The target was the flagellar secretion chaperone FliS from Psychromonas: MRRSLQQYKNSSMNNIEQADPHTLVSLIMQHIQGNLAGAKGAIERKEIENRNTMLTRVIGLIGELQNSLDMEKGGEISTNLYDLYAYMIRRVNQATRHNDAEPLTEVLKLITEIKSGWDGIPLDIRQQYNR

The starting binder was a nanobody, numbered sequentially along its chain: DVQLVESGGGLVHPGGSLRLSCAASGRTDSIFAMGWFRQAPGKDREFVAAIILILGETYYADSVQGRFTISRDNDKNSVYLQMNSLKPEDTAVYYCAAARHVMNIGSVSSYKYWGRGTQVTVSS

Structure prediction before any mutation:
Amino acid sequence: MRRSLQQYKNSSMNNIEQADPHTLVSLIMQHIQGNLAGAKGAIERKEIENRNTMLTRVIGLIGELQNSLDMEKGGEISTNLYDLYAYMIRRVNQATRHNDAEPLTEVLKLITEIKSGWDGIPLDIRQQYNR
Amino acid sequence: DVQLVESGGGLVHPGGSLRLSCAASGRTDSIFAMGWFRQAPGKDREFVAAIILILGETYYADSVQGRFTISRDNDKNSVYLQMNSLKPEDTAVYYCAAARHVMNIGSVSSYKYWGRGTQVTVSS
């Protein structure tokens, strides 16, 4: 196999100049949305292994978002967002324990709102977070 | 707590190909990105390519885009750099690097873990 599936996916997004930290965080959020939607479907179809794979990935991706927070410079906003991410992880775990899609619907709504706010940040403010 | 070992360097004629490998060991479960950097004689270390492990997304410097391909082998905790259409300007020591957090993945300072490097020489 000469190429990985990643190379067939989207060549226009693979230049390093387009991989700033703000864009990478937005991409993480996009993957969270996709895996939550997929996991809700897996719960409905009783596909336990697929559910586990997708929700484990969601937890890891939310963990990367928590690791990206600057608690010293962000003050109360970063603390509130950290706590919100922790809440989202707890709800994902509840969905796993009870095979229940409702907590995932809530988390999907929350991450979508967070991503909308993140994507709306002007460039000059984005440069503060690149440090 | 993460060790990186490069292999696959060597001497090749212009237009040739090489495949570099980087084997990661130790605490590899928390690596966010792995990448390749190179340092030519008399120059600073520069970004070549990176892969974000949890996403599978790949990124390349302009100078290598379309010629080099970074990939991952999940079964062996290895990252590869396939280098095609090699030019004399690609001559450098190639370093594997790893980072644990979202940051500027094209920046040398973003990576805390480094291999010892492997020499690639493209010459007639």

All structures and outcomes here were computed, and none was confirmed by experiment.

The first mutant changed binder Leu55 to Tyr and Gly56 to Leu in CDR2, and Val102 to Tyr in CDR3. Leu55 had rested against target Leu27, His31 and Leu61, Gly56 had no stable partner, and Val102 had grazed the helical patch around target Leu24. The mutant was expected to be a much weaker binder and could not be placed reliably. The larger side chains may have crowded the interface.

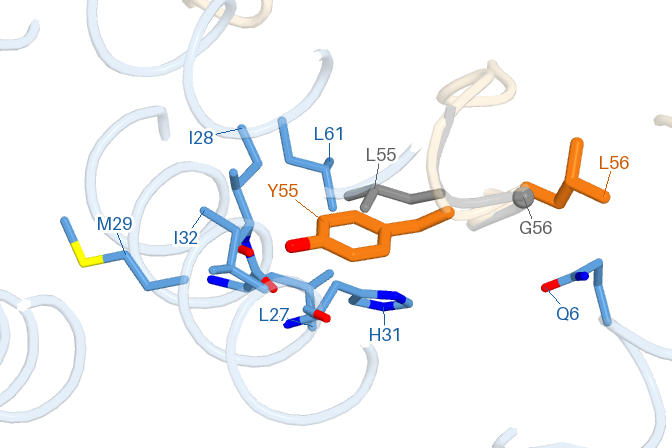
Binder Leu55 to Tyr and Gly56 to Leu overlaid on the earlier pose near target Leu27, His31 and Leu61, with old side chains gray, new ones orange and target residues blue. In every panel, a dashed line is a polar contact in that particular model; the description keeps to bonds found in a majority of the models.

Binder Tyr59 to Trp was combined with Arg100 to Asn and Val102 to Ile. Tyr59, in CDR2, had covered target Asn14, Ile16, Ala19 and Leu24, while Arg100, in CDR3, had brushed target Glu64. Predicted binding was essentially unchanged, and the starting design was kept. Ile102 packed against target Pro21, Leu24, Val25, Ile28 and Ser68, but framework hydrogen bonds to the target's Asn14–Ile16 loop disappeared, possibly offsetting the gain.

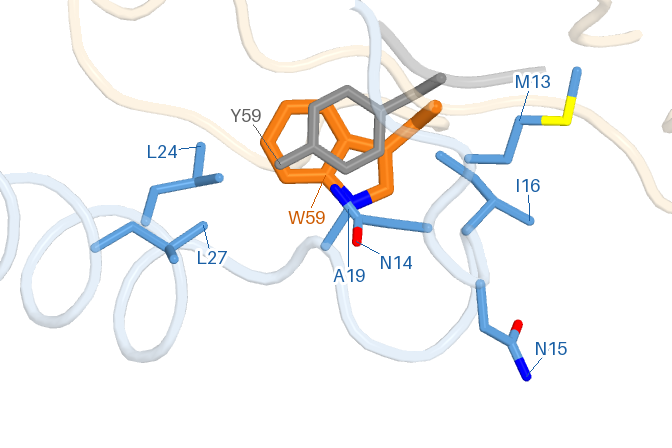
Binder Tyr59 to Trp near target Ile16, Ala19 and Leu24.

In CDR2, Ile54 to Ser and Glu57 to Asp replaced residues that had touched target Gly60 and Leu61, and target Leu27, respectively. A weaker binder was expected. Asp57 hydrogen-bonded to target His31, but Ser54 only skimmed target Arg57 and Leu61, perhaps losing packing without finding a polar partner.

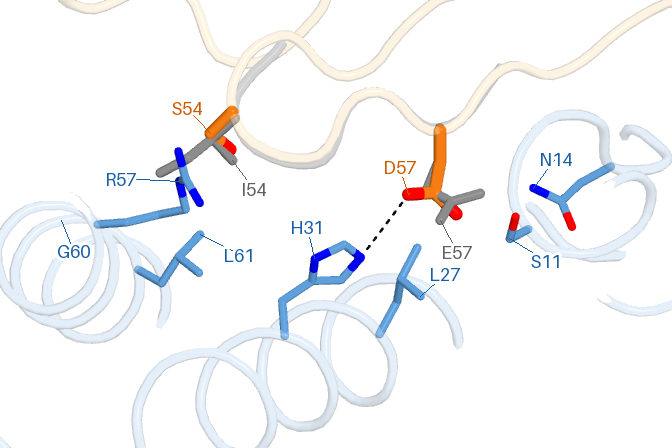
Binder Ile54 to Ser and Glu57 to Asp near target Leu27, His31 and Leu61.

Glu57 to Asp and Tyr59 to Trp were then joined by Gly106 to Glu, at a CDR3 position lightly touching target Ile16. This mutant was expected to be a far weaker binder and had no dependable pose. The first two edits had each appeared in a well-placed mutant, so the new charge beside a nonpolar residue was a plausible cause.

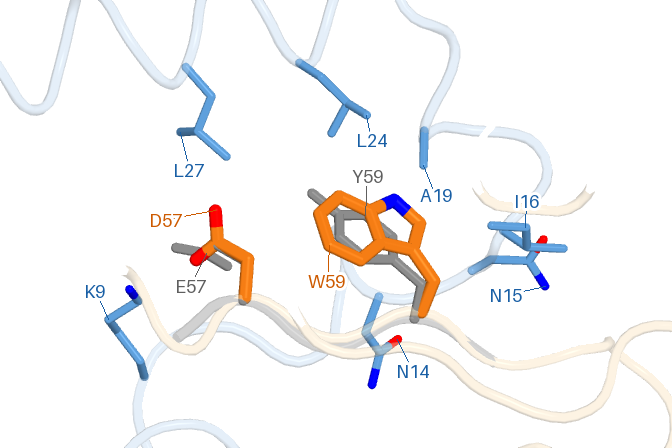
Binder Tyr59 to Trp and Glu57 to Asp overlaid on the earlier pose near target Ile16, Leu24 and Leu27.

Thr58 to Asn, in CDR2, accompanied Arg100 to Asn. The original residues had only brushed target Asn14 and Glu64, respectively. The pair was expected to give a much weaker binder. No reliable pose emerged, which such slight contacts did not explain.

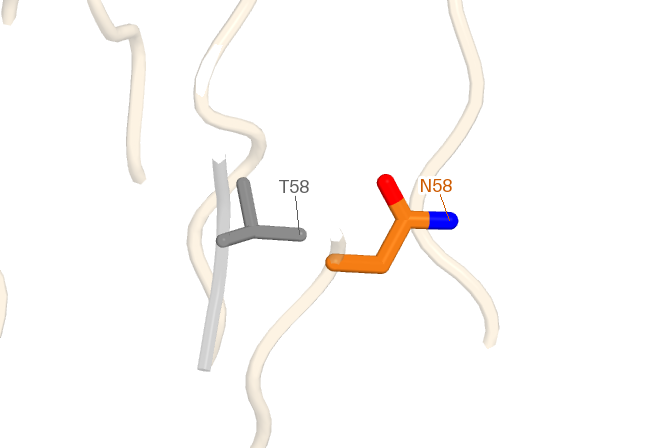
Binder Thr58 to Asn, with no target residue close enough to be drawn.

Another mutant paired Phe32 to Asp, in CDR1, with Leu55 to Ile. Phe32 had lain against target Ile28 and Glu64, and Leu55 against target Leu27, His31 and Leu61. A far weaker binder was expected, and its placement was uncertain. Aspartate probably suited this spot poorly, removing an aromatic ring and bringing negative charge toward target Glu64.

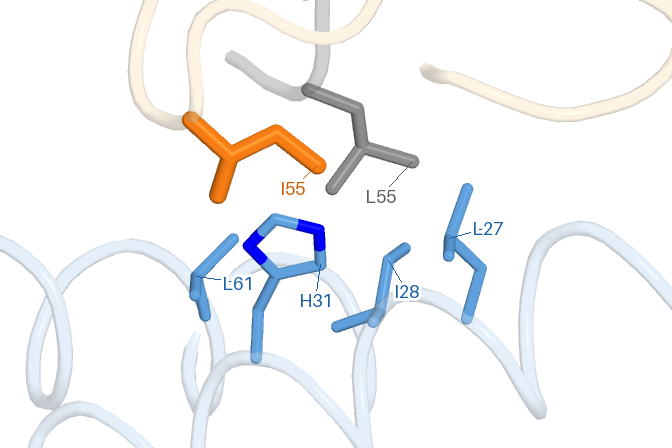
Binder Leu55 to Ile near target Leu27, Ile28, His31 and Leu61.

Glu57 to Lys and Thr58 to Leu altered the neighbors of target Leu27 and Asn14, respectively. The result was expected to be a much weaker binder, without a trustworthy pose. Charge reversal or loss of the threonine hydroxyl may have mattered, but the two could not be separated.

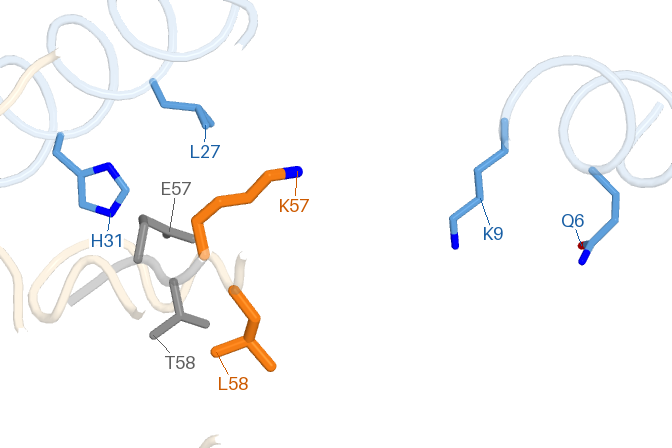
Binder Glu57 to Lys and Thr58 to Leu near target Lys9, Leu27 and His31.

Gly56 to Tyr, Tyr59 to Ile and Arg100 to Lys came together. Of the old residues, only Tyr59 had substantial contacts, bridging the target's loop and its Leu24. The mutant was expected to be a far weaker binder. Tyr56 found no steady partner, and Lys100 still only grazed target Glu64. Ile59 touched target Met13, Ile16 and Ala19 but missed Leu24, suggesting that it was too short to span the site.

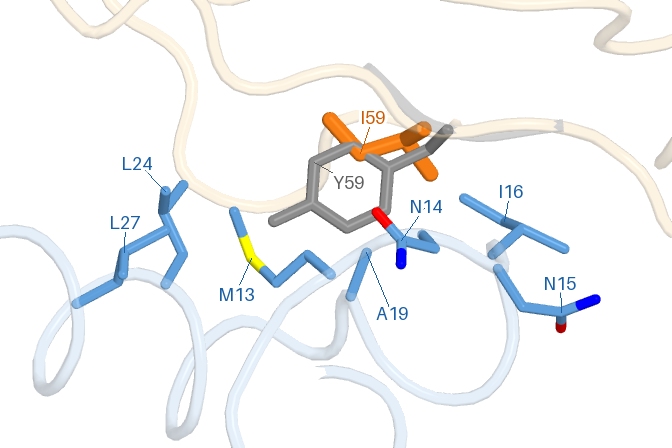
Binder Tyr59 to Ile near target Met13, Ile16, Ala19 and Leu24.

Phe32 to Tyr and Tyr59 to Phe altered two packed aromatic residues, while Asn104 to Ser changed a CDR3 residue that had skimmed target Pro21. A much weaker binder was expected, with no reliable pose. The edits were conservative, and the earlier contacts offered no clear explanation.

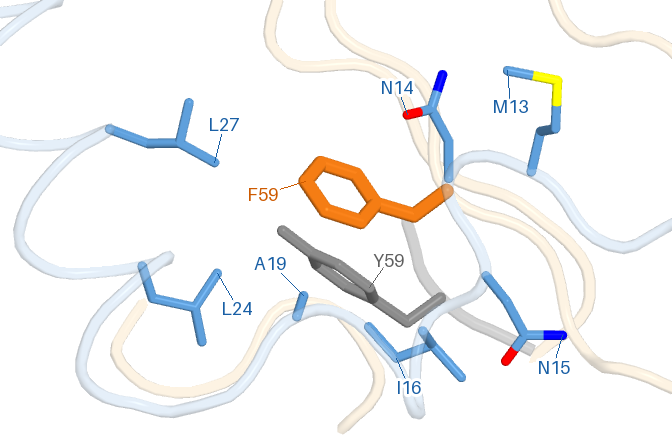
Binder Tyr59 to Phe near target Asn14, Ile16, Ala19 and Leu24.

Ile54 to Ser, Val102 to Ile and Gly106 to Ala were combined. Ile54 had packed against target Gly60 and Leu61, while Val102 and Gly106 had loosely touched the target's Leu24 patch and Ile16, respectively. This mutant was expected to be a stronger binder and became the best design so far, with all three edits carried forward. Ser54 hydrogen-bonded to target Glu64, Ile102 packed against target Pro21, Leu24, Val25, Ile28 and Ser68, and Ala106 met target Ile16. Binder Ile105 gained a backbone hydrogen bond to target Ala19, although binder Tyr60 lost those to target Asn14 and Ile16. Modestly larger nonpolar side chains probably filled gaps, but no single edit could be credited.

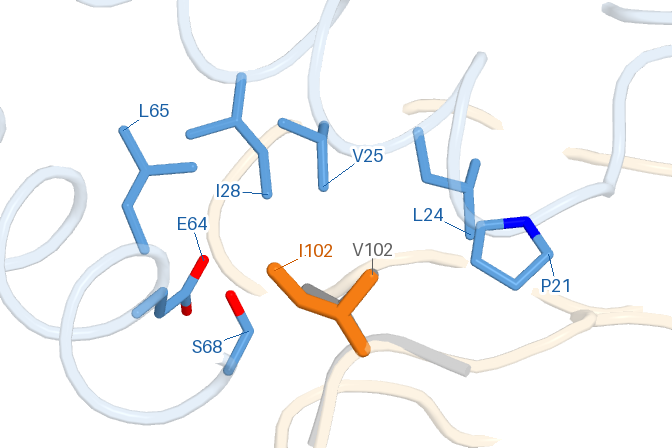
Binder Val102 to Ile near target Pro21, Leu24, Val25, Ile28 and Ser68.

On this background, Tyr59 to Glu was paired with Asn104 to Met. Tyr59 had contacted target Asn14, Ala19 and Leu24, and Asn104 had grazed target Ala19, Asp20 and Pro21. The mutant was expected to be a far weaker binder than the best design so far and could not be placed with confidence. A carboxylate was probably a poor substitute for a ring on this largely nonpolar surface.

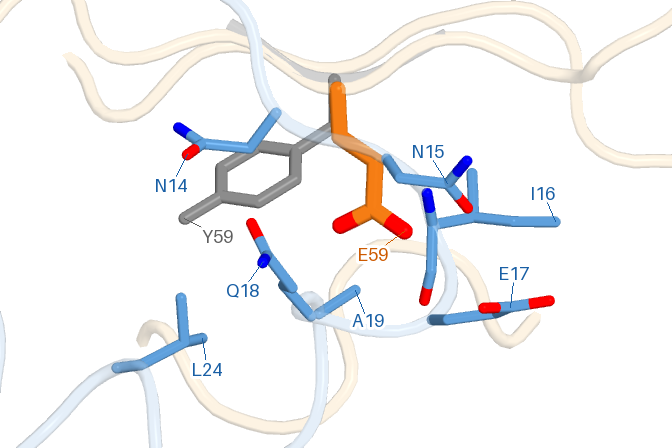
Binder Tyr59 to Glu overlaid on the earlier pose near target Asn14, Ala19 and Leu24.

Ile52 to Leu and Leu55 to Ile in CDR2 accompanied Ile105 to Ser in CDR3. Ile52 and Ile105 had both touched target Leu24, Ile105 also met target Ala19, and Leu55 lay along target Leu27, Ile28, His31 and Leu61. A much weaker binder was expected, and the pose was unreliable. Reshaping residue 52 or making residue 105 polar may have disturbed the hydrophobic cluster.

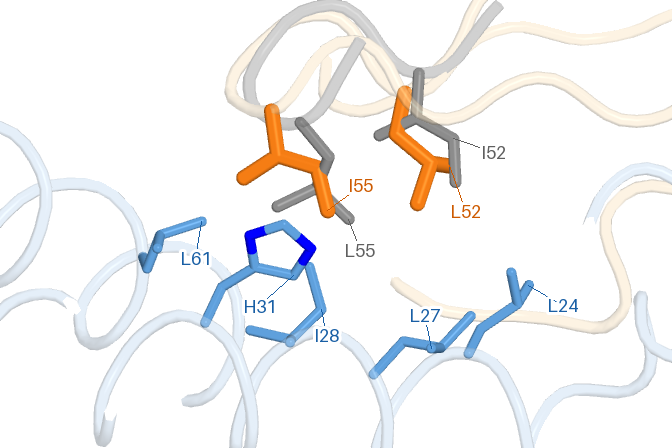
Binder Leu55 to Ile and Ile52 to Leu near target Leu24, Leu27 and Leu61.

Ser54 to Val and Tyr59 to Leu replaced the hydrogen-bond partner of target Glu64 and the ring over target Ala19 and Leu24. These edits were expected to yield a far weaker binder, with no dependable pose. Valine could not supply that side-chain bond, and leucine probably covered less surface than tyrosine.

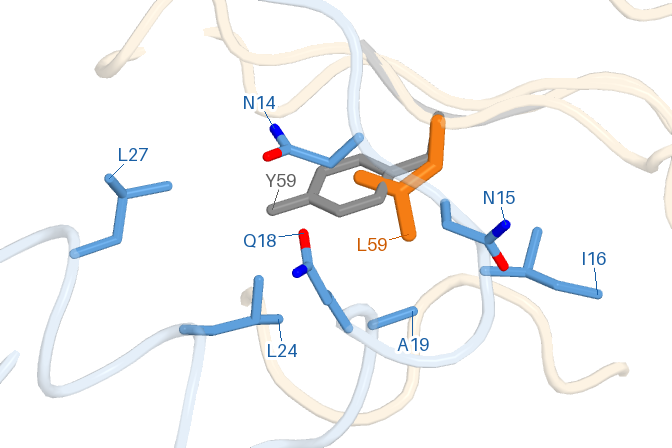
Binder Tyr59 to Leu overlaid on the earlier pose near target Asn14, Ala19 and Leu24.

Ser54 to Phe was tested with Thr58 to Ile. Ser54 had hydrogen-bonded to target Glu64, and Thr58 to the backbone of target Ser12 and Asn14. The mutant was expected to be a much weaker binder. Phe54 packed against target Leu61 and Glu64 and made a backbone hydrogen bond to target Arg57, while Ile58 merely brushed target Asn14. The new contacts apparently did not repay the lost polar ones.

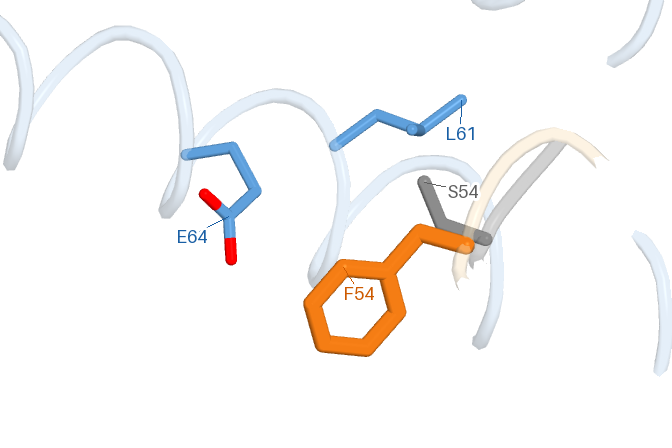
Binder Ser54 to Phe near target Leu61 and Glu64.

Leu55 to Ile was paired with Ile105 to Val. Leu55 had touched target Leu27, Ile28, His31 and Leu61, and Ile105 target Ala19 and Leu24. A stronger binder was expected, and both edits entered the best design so far. Ile55 lost target Ile28 and Val105 lost target Leu24, but the backbone bond to target Ala19 persisted, and binder Asn104 now packed against target Ala19 and Asp20. The smaller valine may have let CDR3 settle closer. Leu55 to Ile was evidently tolerable, pointing to its companion edits in the earlier mutants.

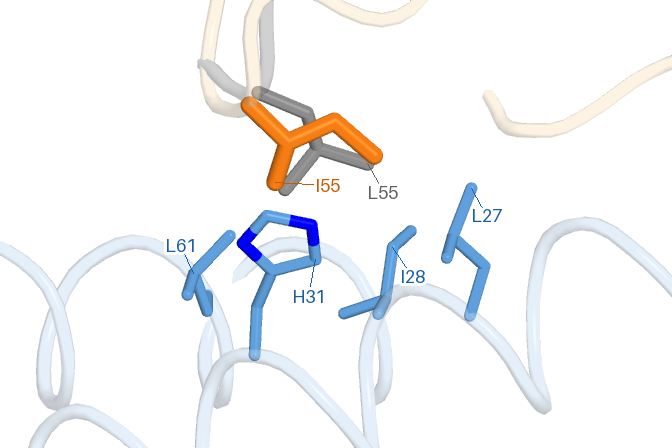
Binder Leu55 to Ile near target Leu27, His31 and Leu61.

Glu57 to Asp came with Met103 to Glu in CDR3. Glu57 had rested on target Leu27, and Met103 had grazed target Ala19, Pro21 and Leu24. The mutant was expected to be a weaker binder and was set aside. It adopted a different pose, with Asp57 hydrogen-bonded to target His31 and Glu103 in a salt bridge with target Lys40. The added charge may have disfavored the original nonpolar site.

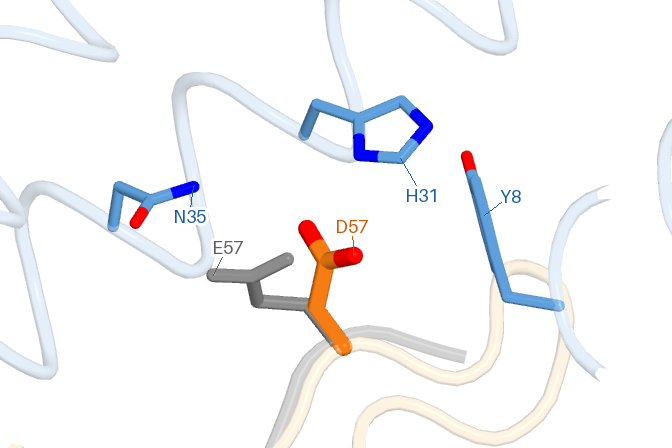
Binder Glu57 to Asp near target Tyr8, His31 and Asn35, with the earlier binder overlaid on the new pose.

The best design overall carried Ile54 to Ser, Leu55 to Ile, Val102 to Ile, Ile105 to Val and Gly106 to Ala. It had a confidently modelled interface and was expected to be a much stronger binder than the starting design: DVQLVESGGGLVHPGGSLRLSCAASGRTDSIFAMGWFRQAPGKDREFVAAIILSIGETYYADSVQGRFTISRDNDKNSVYLQMNSLKPEDTAVYYCAAARHIMNVASVSSYKYWGRGTQVTVSS

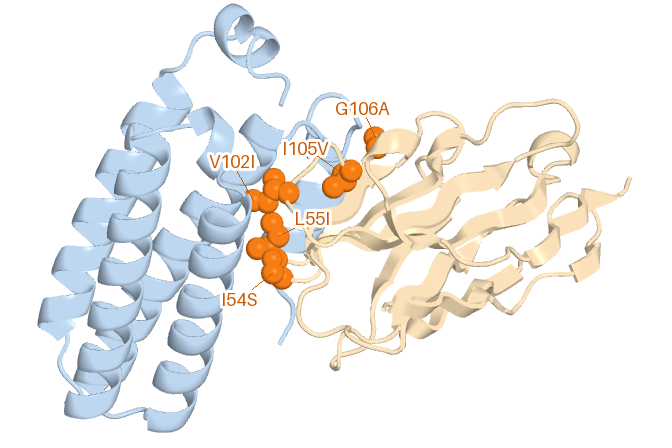
The final complex, with the target pale blue, the binder pale orange and side chains differing from the start as orange spheres.

The predictions favored close nonpolar coverage of the target's helical surface around Leu24, Leu27, Ile28 and Leu61, supplied by binder Phe32, Ile52, Ile55 and Ile102. Along the target's loop, they favored an aromatic residue at binder position 59 reaching to target Leu24, small nonpolar residues at 105 and 106, and framework Phe47 against target Ile16. Hydrogen bonds joined binder Ser54, His101 and the Val105 backbone to target Glu64, Asn67 and Ala19, respectively. Although edits were never tested singly, the predictions argued against acidic residues at binder positions 32, 59, 103 and 106, bulky replacements for Gly56, aliphatic replacements for Tyr59, and changes to Glu57 or Thr58.